The target is a polymerase nucleotidyl transferase domain-containing protein from the Terrabacteria group.

Target sequence: MTELGRFDAEELVRRLLEADVKFVLIGGLAAQAHGSTSLTSDLDIVPSWDRDNLRKVARILSDIAAVRHGVAADAPPLPPLDERTLLAGAVFTLTTEYGRFDLLANPDPGFDFDSLMRTGAEHEFLGHRLQVASLDDLIAMKRAAGRPKDRVELEILGALREEMDRAGRP

Starting minibinder sequence: DIEPPFVTKKQAEKLKKLFDEAIAKGAKVYRYKGQGYKSSFILLNPKKPNQATIYVPTKGGELDAVVVTDKEVLKELKELAEEIKQ

Predicted starting complex, target first:
């Protein structure tokens, strides 16, 4: 029986790593890995965008009963969450047994897997070692989104950036 | 048995044109927040299509869809589906 309202990011990350999925952590949890106190209940990732990697992701999505989040009841059905759909998609906001899980399979230009890997780094986080997007990239992604809700998070990240600069950290 | 829903960039331009034509003919637009896809479509009864759904991405990263029953648009979609299968 799946617990209602559960968010278990450690279990989601464990499954991704055990399946050898290549991905970069972004979003609120990535900010937390940098020391942010941001509140988040989503796991957000950018996987390597290739058929073999996305096949592994699709298998995990099936195993954890992933469904699309927030789709209106009267809307036409969306394609199944298989590797072909993931390859052709750009954003998947999902609900799973372990909580909210978002995939950016084809993110905005400049924030694809390869770009995030070049500036990102490995962090010890959630009991694992995983690739985390740089603080500068997280700030840039929030600015590009331009959403009112992101203003508070941008203030938090900006303060964190300034604190790291004051301490002489990169 | 569902037709492949995803197309090349060139074919995506044609799908966008058909999407706009369907809207001009009165089709309802559905928006999916938090779901972004390359252009695609699904034909119901591919040999003699009587309905299709066309999916196009929006500027804001969302996905729009129209349900198509117009015979002229369905004919063009069938031709596109046959081109894709070559």
């Amino acid at each position: 029986m799946t617990e209602l309202g559960r968010f278990d990011a450690e279990e989601l990350v464990r499954r991704l790593l055990e399946a050898d999925v290549k991905f970069v952590l972004i979003g609120g949890l990535a900010a937390q890995a940098h020391g942010s106190t941001s509140l988040t209940s989503d796991l957000d990732i950018v996987p390597s965008w290739d058929r073999d990697n996305l096949r592994k992701v699709a298998r995990i999505l099936s195993d954890i009963a992933a469904v699309r989040h927030g789709v209106a009841a009267d809307a036409p059905p969306l394609p199944p969450l298989d590797e072909r759909t993931l390859l052709a998609g750009a954003v998947f906001t999902l609900t799973t047994e372990y909580g909210r899980f978002d995939l950016l399979a084809n993110p905005d230009p400049g924030f694809d897997f390869d770009s995030l890997m070049r500036t990102g780094a490995e962090h010890e986080f959630l009991g694992h070692r995983l690739q985390v997007a740089s603080l500068d990239d997280l700030i840039a992604m929030k600015r590009a989104a331009g959403r009112p809700k992101d203003r508070v998070e941008l203030e938090i990240l900006g303060a964190l950036r300034e604190e790291m600069d004051r301490a002489g950290r990169p | 048995d569902i037709e492949p829903p995803f197309v090349t960039k060139k074919q995506a331009e044609k799908l966008k044109k058909l999407f706009d034509e369907a809207i001009a003919k009165g089709a309802k637009v559905y928006r999916y927040k938090g779901q972004g896809y390359k252009s695609s479509f699904i034909l119901l009864n591919p040999k003699k299509p009587n309905q299709a759904t066309i999916y196009v991405p929006t500027k804001g990263g969302e996905l729009d869809a129209v349900v198509v029953t117009d015979k002229e648009v369905l004919k063009e979609l069938k031709e596109l589906a046959e081109e894709i299968k070559q």

All structures and outcomes described here were computed rather than measured, with each design judged at its predicted binding interface.

G36S, in the binder's third strand, was predicted to be strongly beneficial and became the incumbent. Gly36 had paired its backbone with target Ala90 and Val91. Serine kept that pairing and added packing against Val91, while binder Phe41 and Leu43 gained contact with target Pro79. A small side chain probably filled spare room without pushing the paired strands apart.

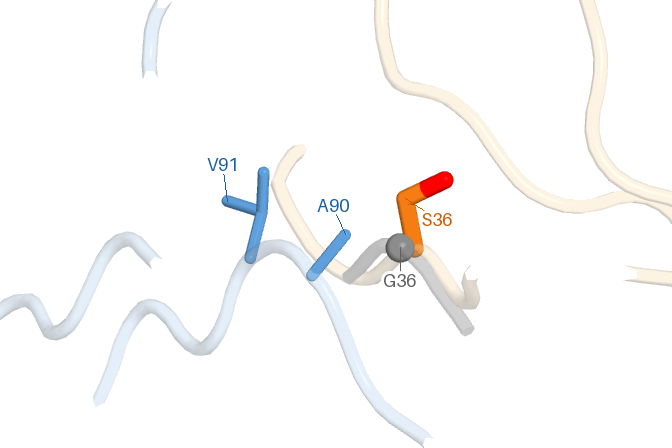
G36S beside target Ala90 and Val91, with the old side chain in gray, the new one in orange and target residues in blue. These views use one predicted model apiece and draw its polar contacts as dashes; the text follows the consensus of the predictions, so the two can differ.

With P5L/Y37F/V56M, predicted affinity rose again, and all three substitutions were carried forward. In the third strand, Phe37 gave up the tyrosine's hydrogen bond to target Arg68 but still lay against Pro79, Thr85, Ala88 and Gly89, a largely nonpolar patch suited to a plain ring. Binder Leu5 and Met56 made no lasting target contact, and no single substitution could be credited.

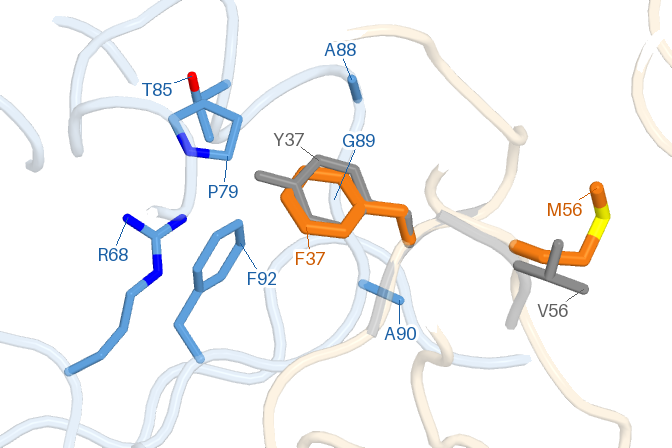
Y37F and V56M, shown with target residues including Arg68, Pro79, Thr85 and Ala88.

Y30F/Y55Q/A65G was computed to be highly unfavorable and was discarded. In the binder's second strand, Phe30 still covered target Asp74, Ala75 and Pro76. In the fifth, Gln55 retained the tyrosine's hydrogen bond to the target's Pro77 backbone and its contact with Leu78. Binder Gly65 lost only a glancing touch on target Pro76, so the contacts did not explain the drop.

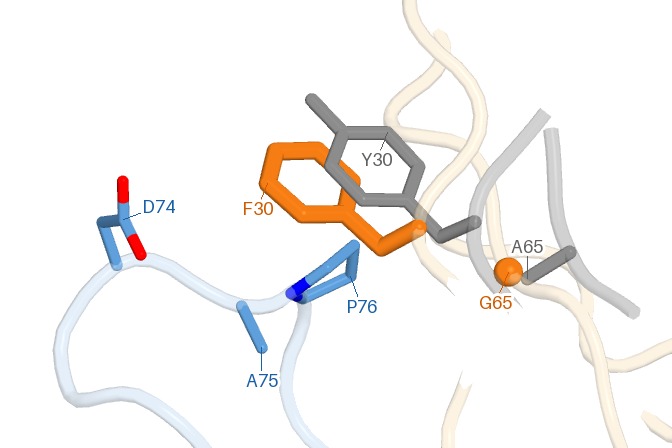
Y30F and A65G near target Asp74, Ala75 and Pro76.

The loop substitution S39P made the modelled interaction much weaker and was rejected. Neither serine nor proline held a contact with the target, but nearby binder Phe37 lost its packing on target Thr85 and Ala88. Proline restricts the backbone and may have distorted the end of the pairing strand.

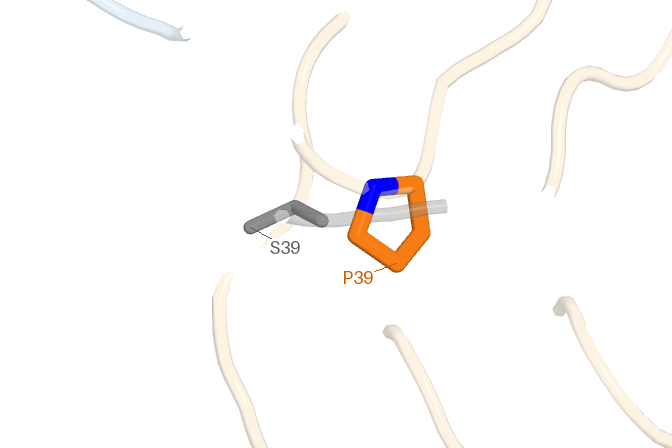
S39P, with no target residue near enough to be drawn.

G34E/S36N/Y55R was predicted to be severely deleterious, leaving the incumbent in place. No reliable binding arrangement emerged. The binder's loop residue Gly34 had made backbone hydrogen bonds with target Thr93, its Ser36 had paired with Ala90 and Val91, and its Tyr55 had held Pro77 and Leu78. Larger side chains may have crowded the strand pairing, though the arginine could also have been responsible.

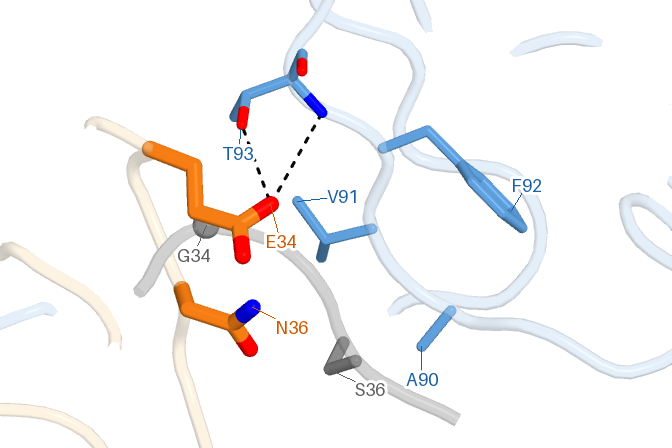
G34E and S36N alongside target Ala90, Val91, Phe92 and Thr93.

L80F, in the binder's second helix, was predicted to be neutral and was not kept. Neither side chain engaged the target. New contacts elsewhere, from binder Gln35 to the target's His69 backbone and from binder Phe37 to target Phe92, brought no clear advantage.

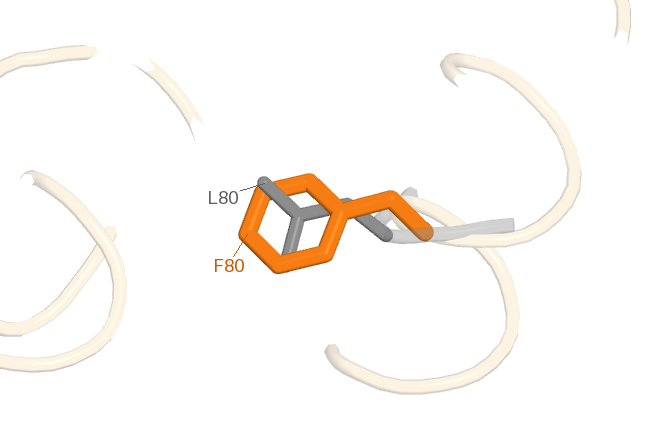
L80F, with no target residue within drawing range.

Predicted affinity fell with Y32M/S36R/L63M, so the incumbent stood. Tyr32, in the binder's second strand, had packed against target Val71, Ala75 and Leu78 and hydrogen-bonded to the Pro76 backbone. Methionine kept only the Ala75 and Leu78 contacts. Binder Arg36 preserved the strand pairing, and Met63 lost a faint contact with target Leu78. Binder Lys38 also lost a salt bridge to target Asp108, so the missing tyrosine was just one plausible cause.

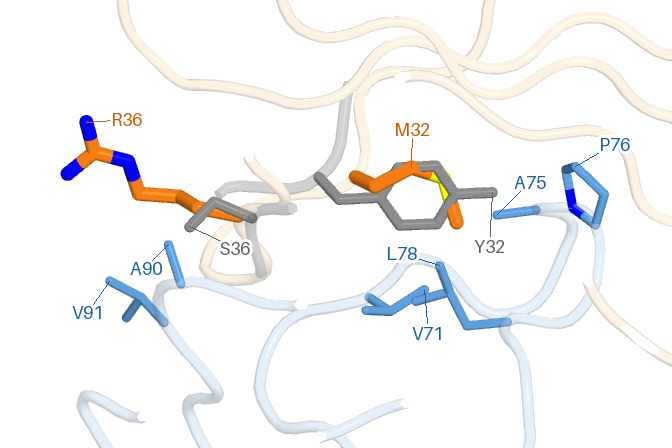
Y32M and S36R with target Val71, Ala75, Pro76, Leu78, Ala90 and Val91.

P4D/Y30M/S36F was computed to be very unfavorable and was dropped. The complex could not be modelled with confidence. The variant put a charge where the binder's first-strand Pro4 had met target Pro79, removed the ring lying over Asp74 to Pro76, and placed a bulky ring in the pairing strand. Any of these could have disrupted docking.

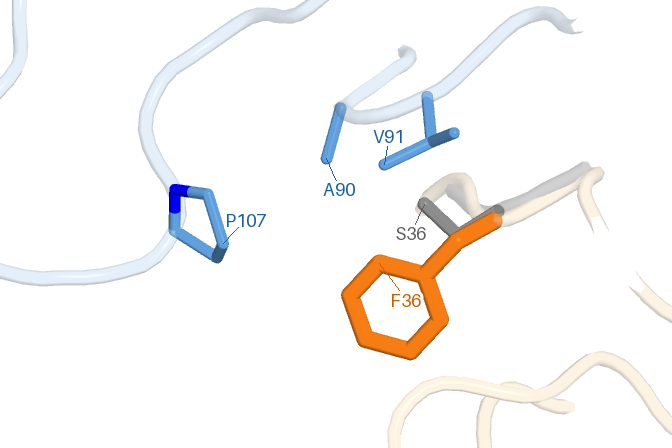
S36F near target Ala90, Val91 and Pro107.

The modelled interaction also weakened sharply with F6Y/Y32L/F37L, which was set aside. Binder Tyr6 touched target Ala88 just as phenylalanine had. Leu32, however, reached only target Leu78, and Leu37 only Gly89. Leucine is hydrophobic but apparently could not cover the surfaces that the broad aromatic rings had spanned.

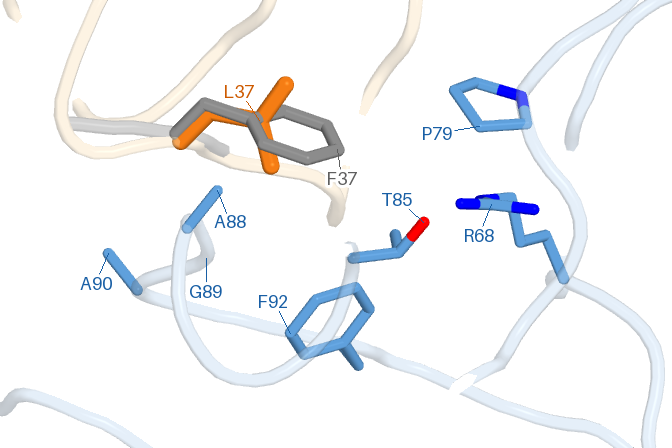
F37L amid target residues including Pro79, Thr85, Ala88, Gly89 and Phe92.

Y32N/Q35S/K38S was predicted to be strongly deleterious and was not adopted. It yielded no trustworthy pose. Besides removing the binder's Tyr32 ring, it shortened third-strand Gln35, which had hydrogen-bonded to target Thr93 and packed on Arg68 and Leu78. It also removed the charge with which the binder's loop residue Lys38 had paired with target Asp108. The short polar replacements probably lacked the necessary reach.

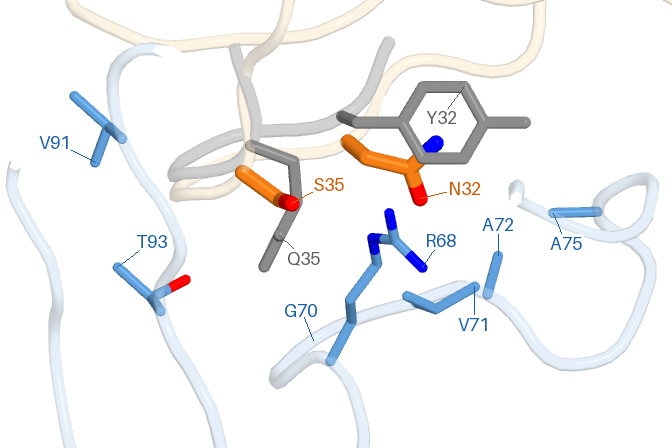
Q35S and Y32N with target residues including Arg68, Val71, Ala75 and Thr93.

P4V alone caused a steep fall in predicted affinity and was rejected. Binder Pro4 had packed on target Pro79 and accepted a backbone hydrogen bond from Arg84. With valine, the binder could not be placed confidently, so no new contacts were available to explain the result.

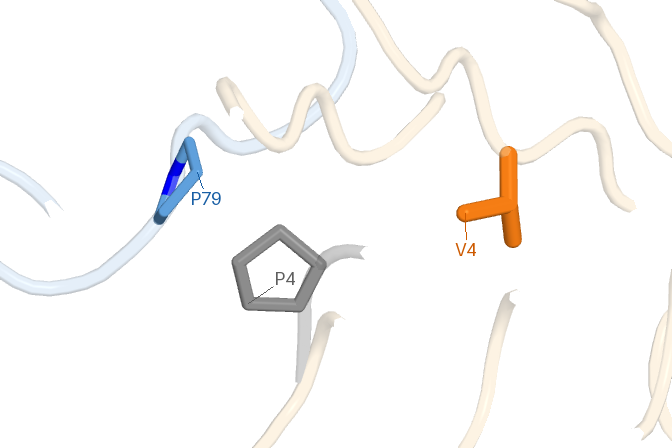
P4V laid onto the earlier design's pose, next to target Pro79.

P4V/L77I/I84V was computed to be favorable and became the new incumbent. Here binder Val4 reproduced proline's contacts with target Pro79 and Arg84, while Ile77 and Val84, in the binder's second helix, stayed clear of the target. Binder Phe6 gained packing on target Arg84, and Phe37 on Phe92, though other contacts were lost. The helix substitutions may have adjusted the fold to accommodate valine, but the contacts left the contrast with P4V alone unexplained.

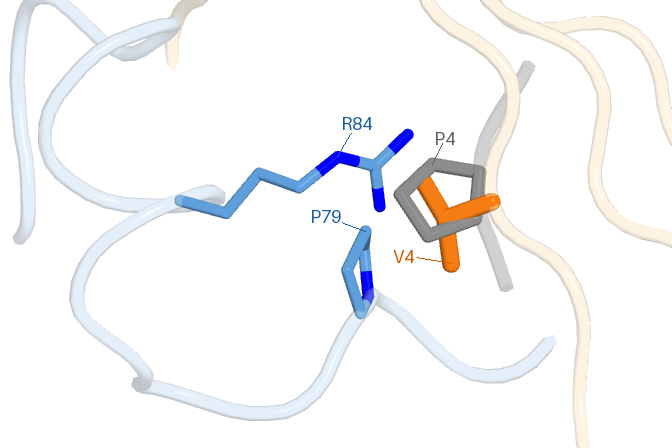
P4V with target Pro79 and Arg84.

F41W/L43Y/Y55F weakened the modelled interaction and was not retained. In the binder's fourth strand, Trp41 added contact with target Leu78 and Tyr43 packed on Pro77. Yet binder Phe55 had no hydroxyl to bond with the target's Pro77 backbone, binder Phe37 lost target Pro79, and binder Gln35 lost a hydrogen bond to target Arg68. The extra bulk seemingly did not repay these losses.

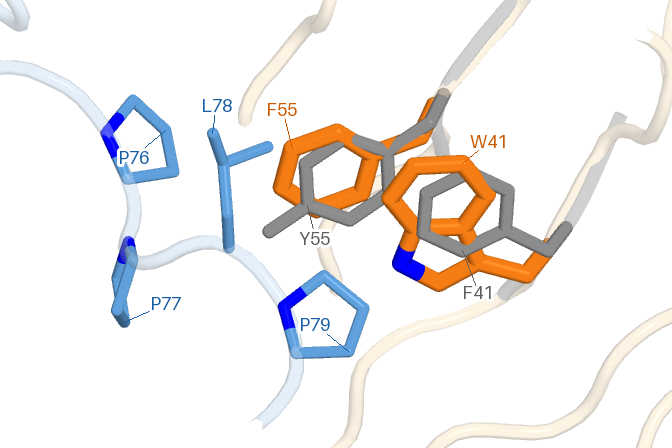
Y55F and F41W against target Pro76, Pro77, Leu78 and Pro79.

Q35S on its own was predicted to be highly deleterious, and glutamine stayed. Binder Gln35 had hydrogen-bonded to target Arg68 and to both the side chain and backbone of Thr93, while packing on Arg68 and Leu78. Serine merely grazed the surrounding residues. Polarity alone was evidently insufficient without the length to bridge this site.

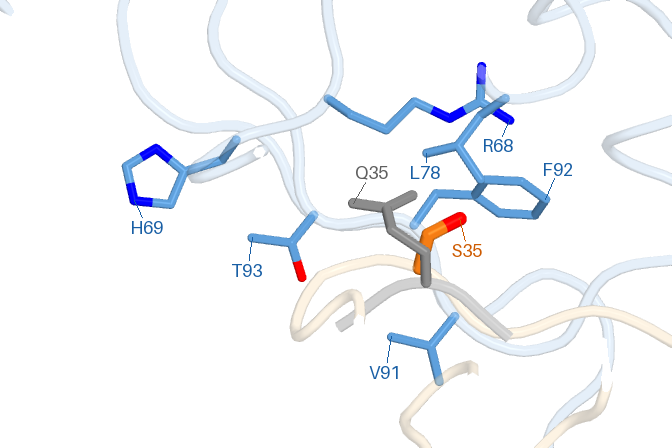
Q35S among target residues including Arg68, Leu78 and Thr93.

Predicted affinity dropped far below the incumbent's with F6H/Y32F/Y55A, which was discarded. Binder His6 kept target Ala88 but lost Arg84. Phe32 preserved the ring's packing without the hydrogen bond to the target's Pro76 backbone, and Ala55 no longer held Pro77 or Leu78. The loosened grip on this target loop was a likely contributor, although the three effects could not be separated.

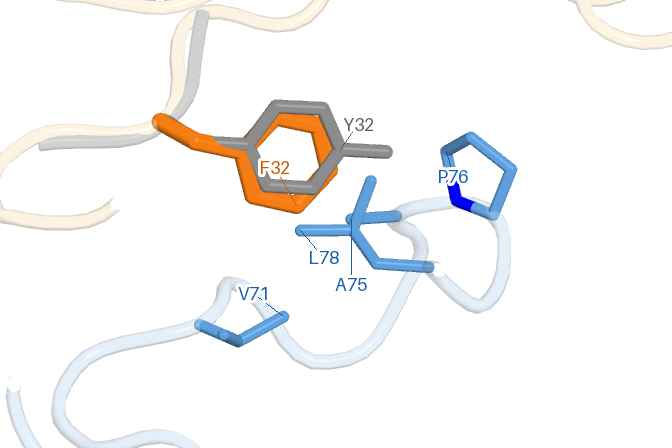
Y32F beside target Val71, Ala75, Pro76 and Leu78.

F41V was computed to be unfavorable and was turned down. The binder's phenylalanine had rested on target Pro79, whereas valine made no persistent contact. Aromatic faces pack well against proline rings, and the shorter side chain probably could not reach.

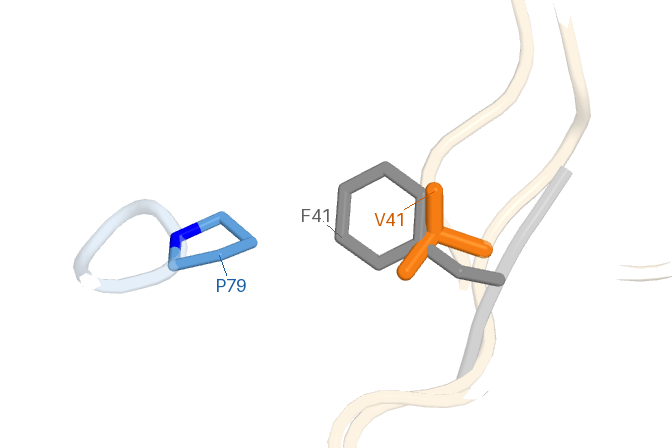
F41V near target Pro79.

Y32V made the modelled interaction far weaker, so tyrosine remained. Valine only brushed target Val71 and Leu78, losing the Ala75 packing and the hydrogen bond to the Pro76 backbone. Binder Gln35 also lost contact with target Leu78. This single substitution suggested that tyrosine both filled the site and supported its neighbor.

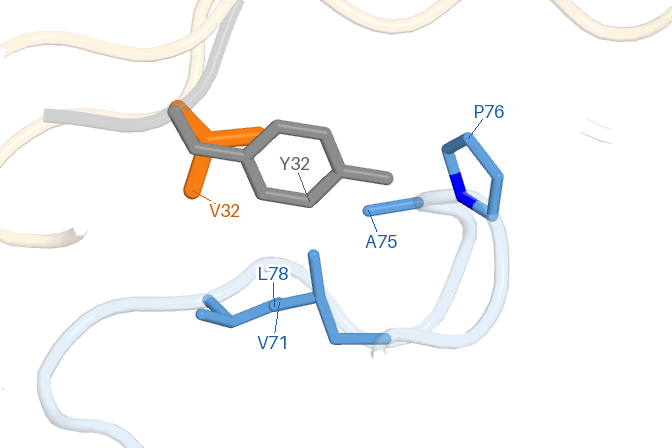
Y32V with target Val71, Ala75, Pro76 and Leu78.

The best design overall combined P4V/P5L/G36S/Y37F/V56M/L77I/I84V. It had a confidently modelled interface and much higher predicted affinity than the starting binder.

Final sequence: DIEVLFVTKKQAEKLKKLFDEAIAKGAKVYRYKGQSFKSSFILLNPKKPNQATIYMPTKGGELDAVVVTDKEVLKEIKELAEEVKQ

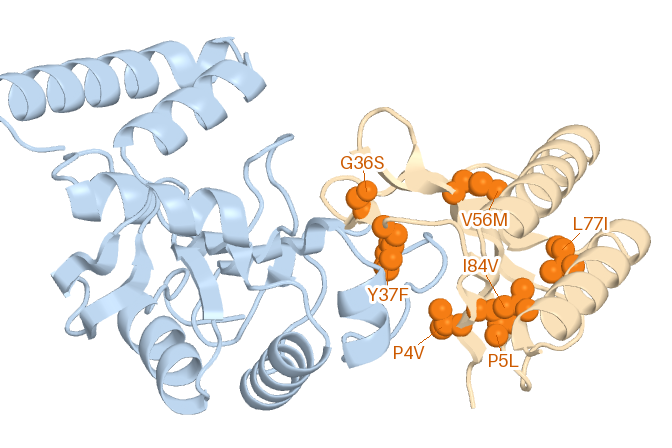
The whole final complex, with the target in pale blue, the binder in pale orange and side chains that differ from the start as orange spheres.

For this target, the predictions favored a binder whose residues 34 to 38 made backbone hydrogen bonds along target Ala88 to Thr93. Within that binder segment, they favored a long polar glutamine at 35, a small serine at 36 and an aromatic ring at 37. Gly34 and Lys38 were changed only in combinations, so their individual importance remained uncertain.

The target's proline-rich loop, from Val71 to Pro79, was best served by aromatic side chains. Binder Tyr32 and Tyr55 combined packing with hydrogen bonds to its exposed backbone, Tyr30 covered Asp74 to Pro76, and Phe41 met Pro79. At the edges, binder Lys28 paired with target Asp74, and binder Phe6 lay against target Arg84 and Ala88.

The predictions argued against shrinking binder residues 32, 35 or 41 and against proline at 39. Less directly, they disfavored side chains larger than serine at 36 and the loss of tyrosine at 55. Valine at binder position 4 was favored only alongside the helix substitutions, a reason to judge each substitution in the sequence that will carry it.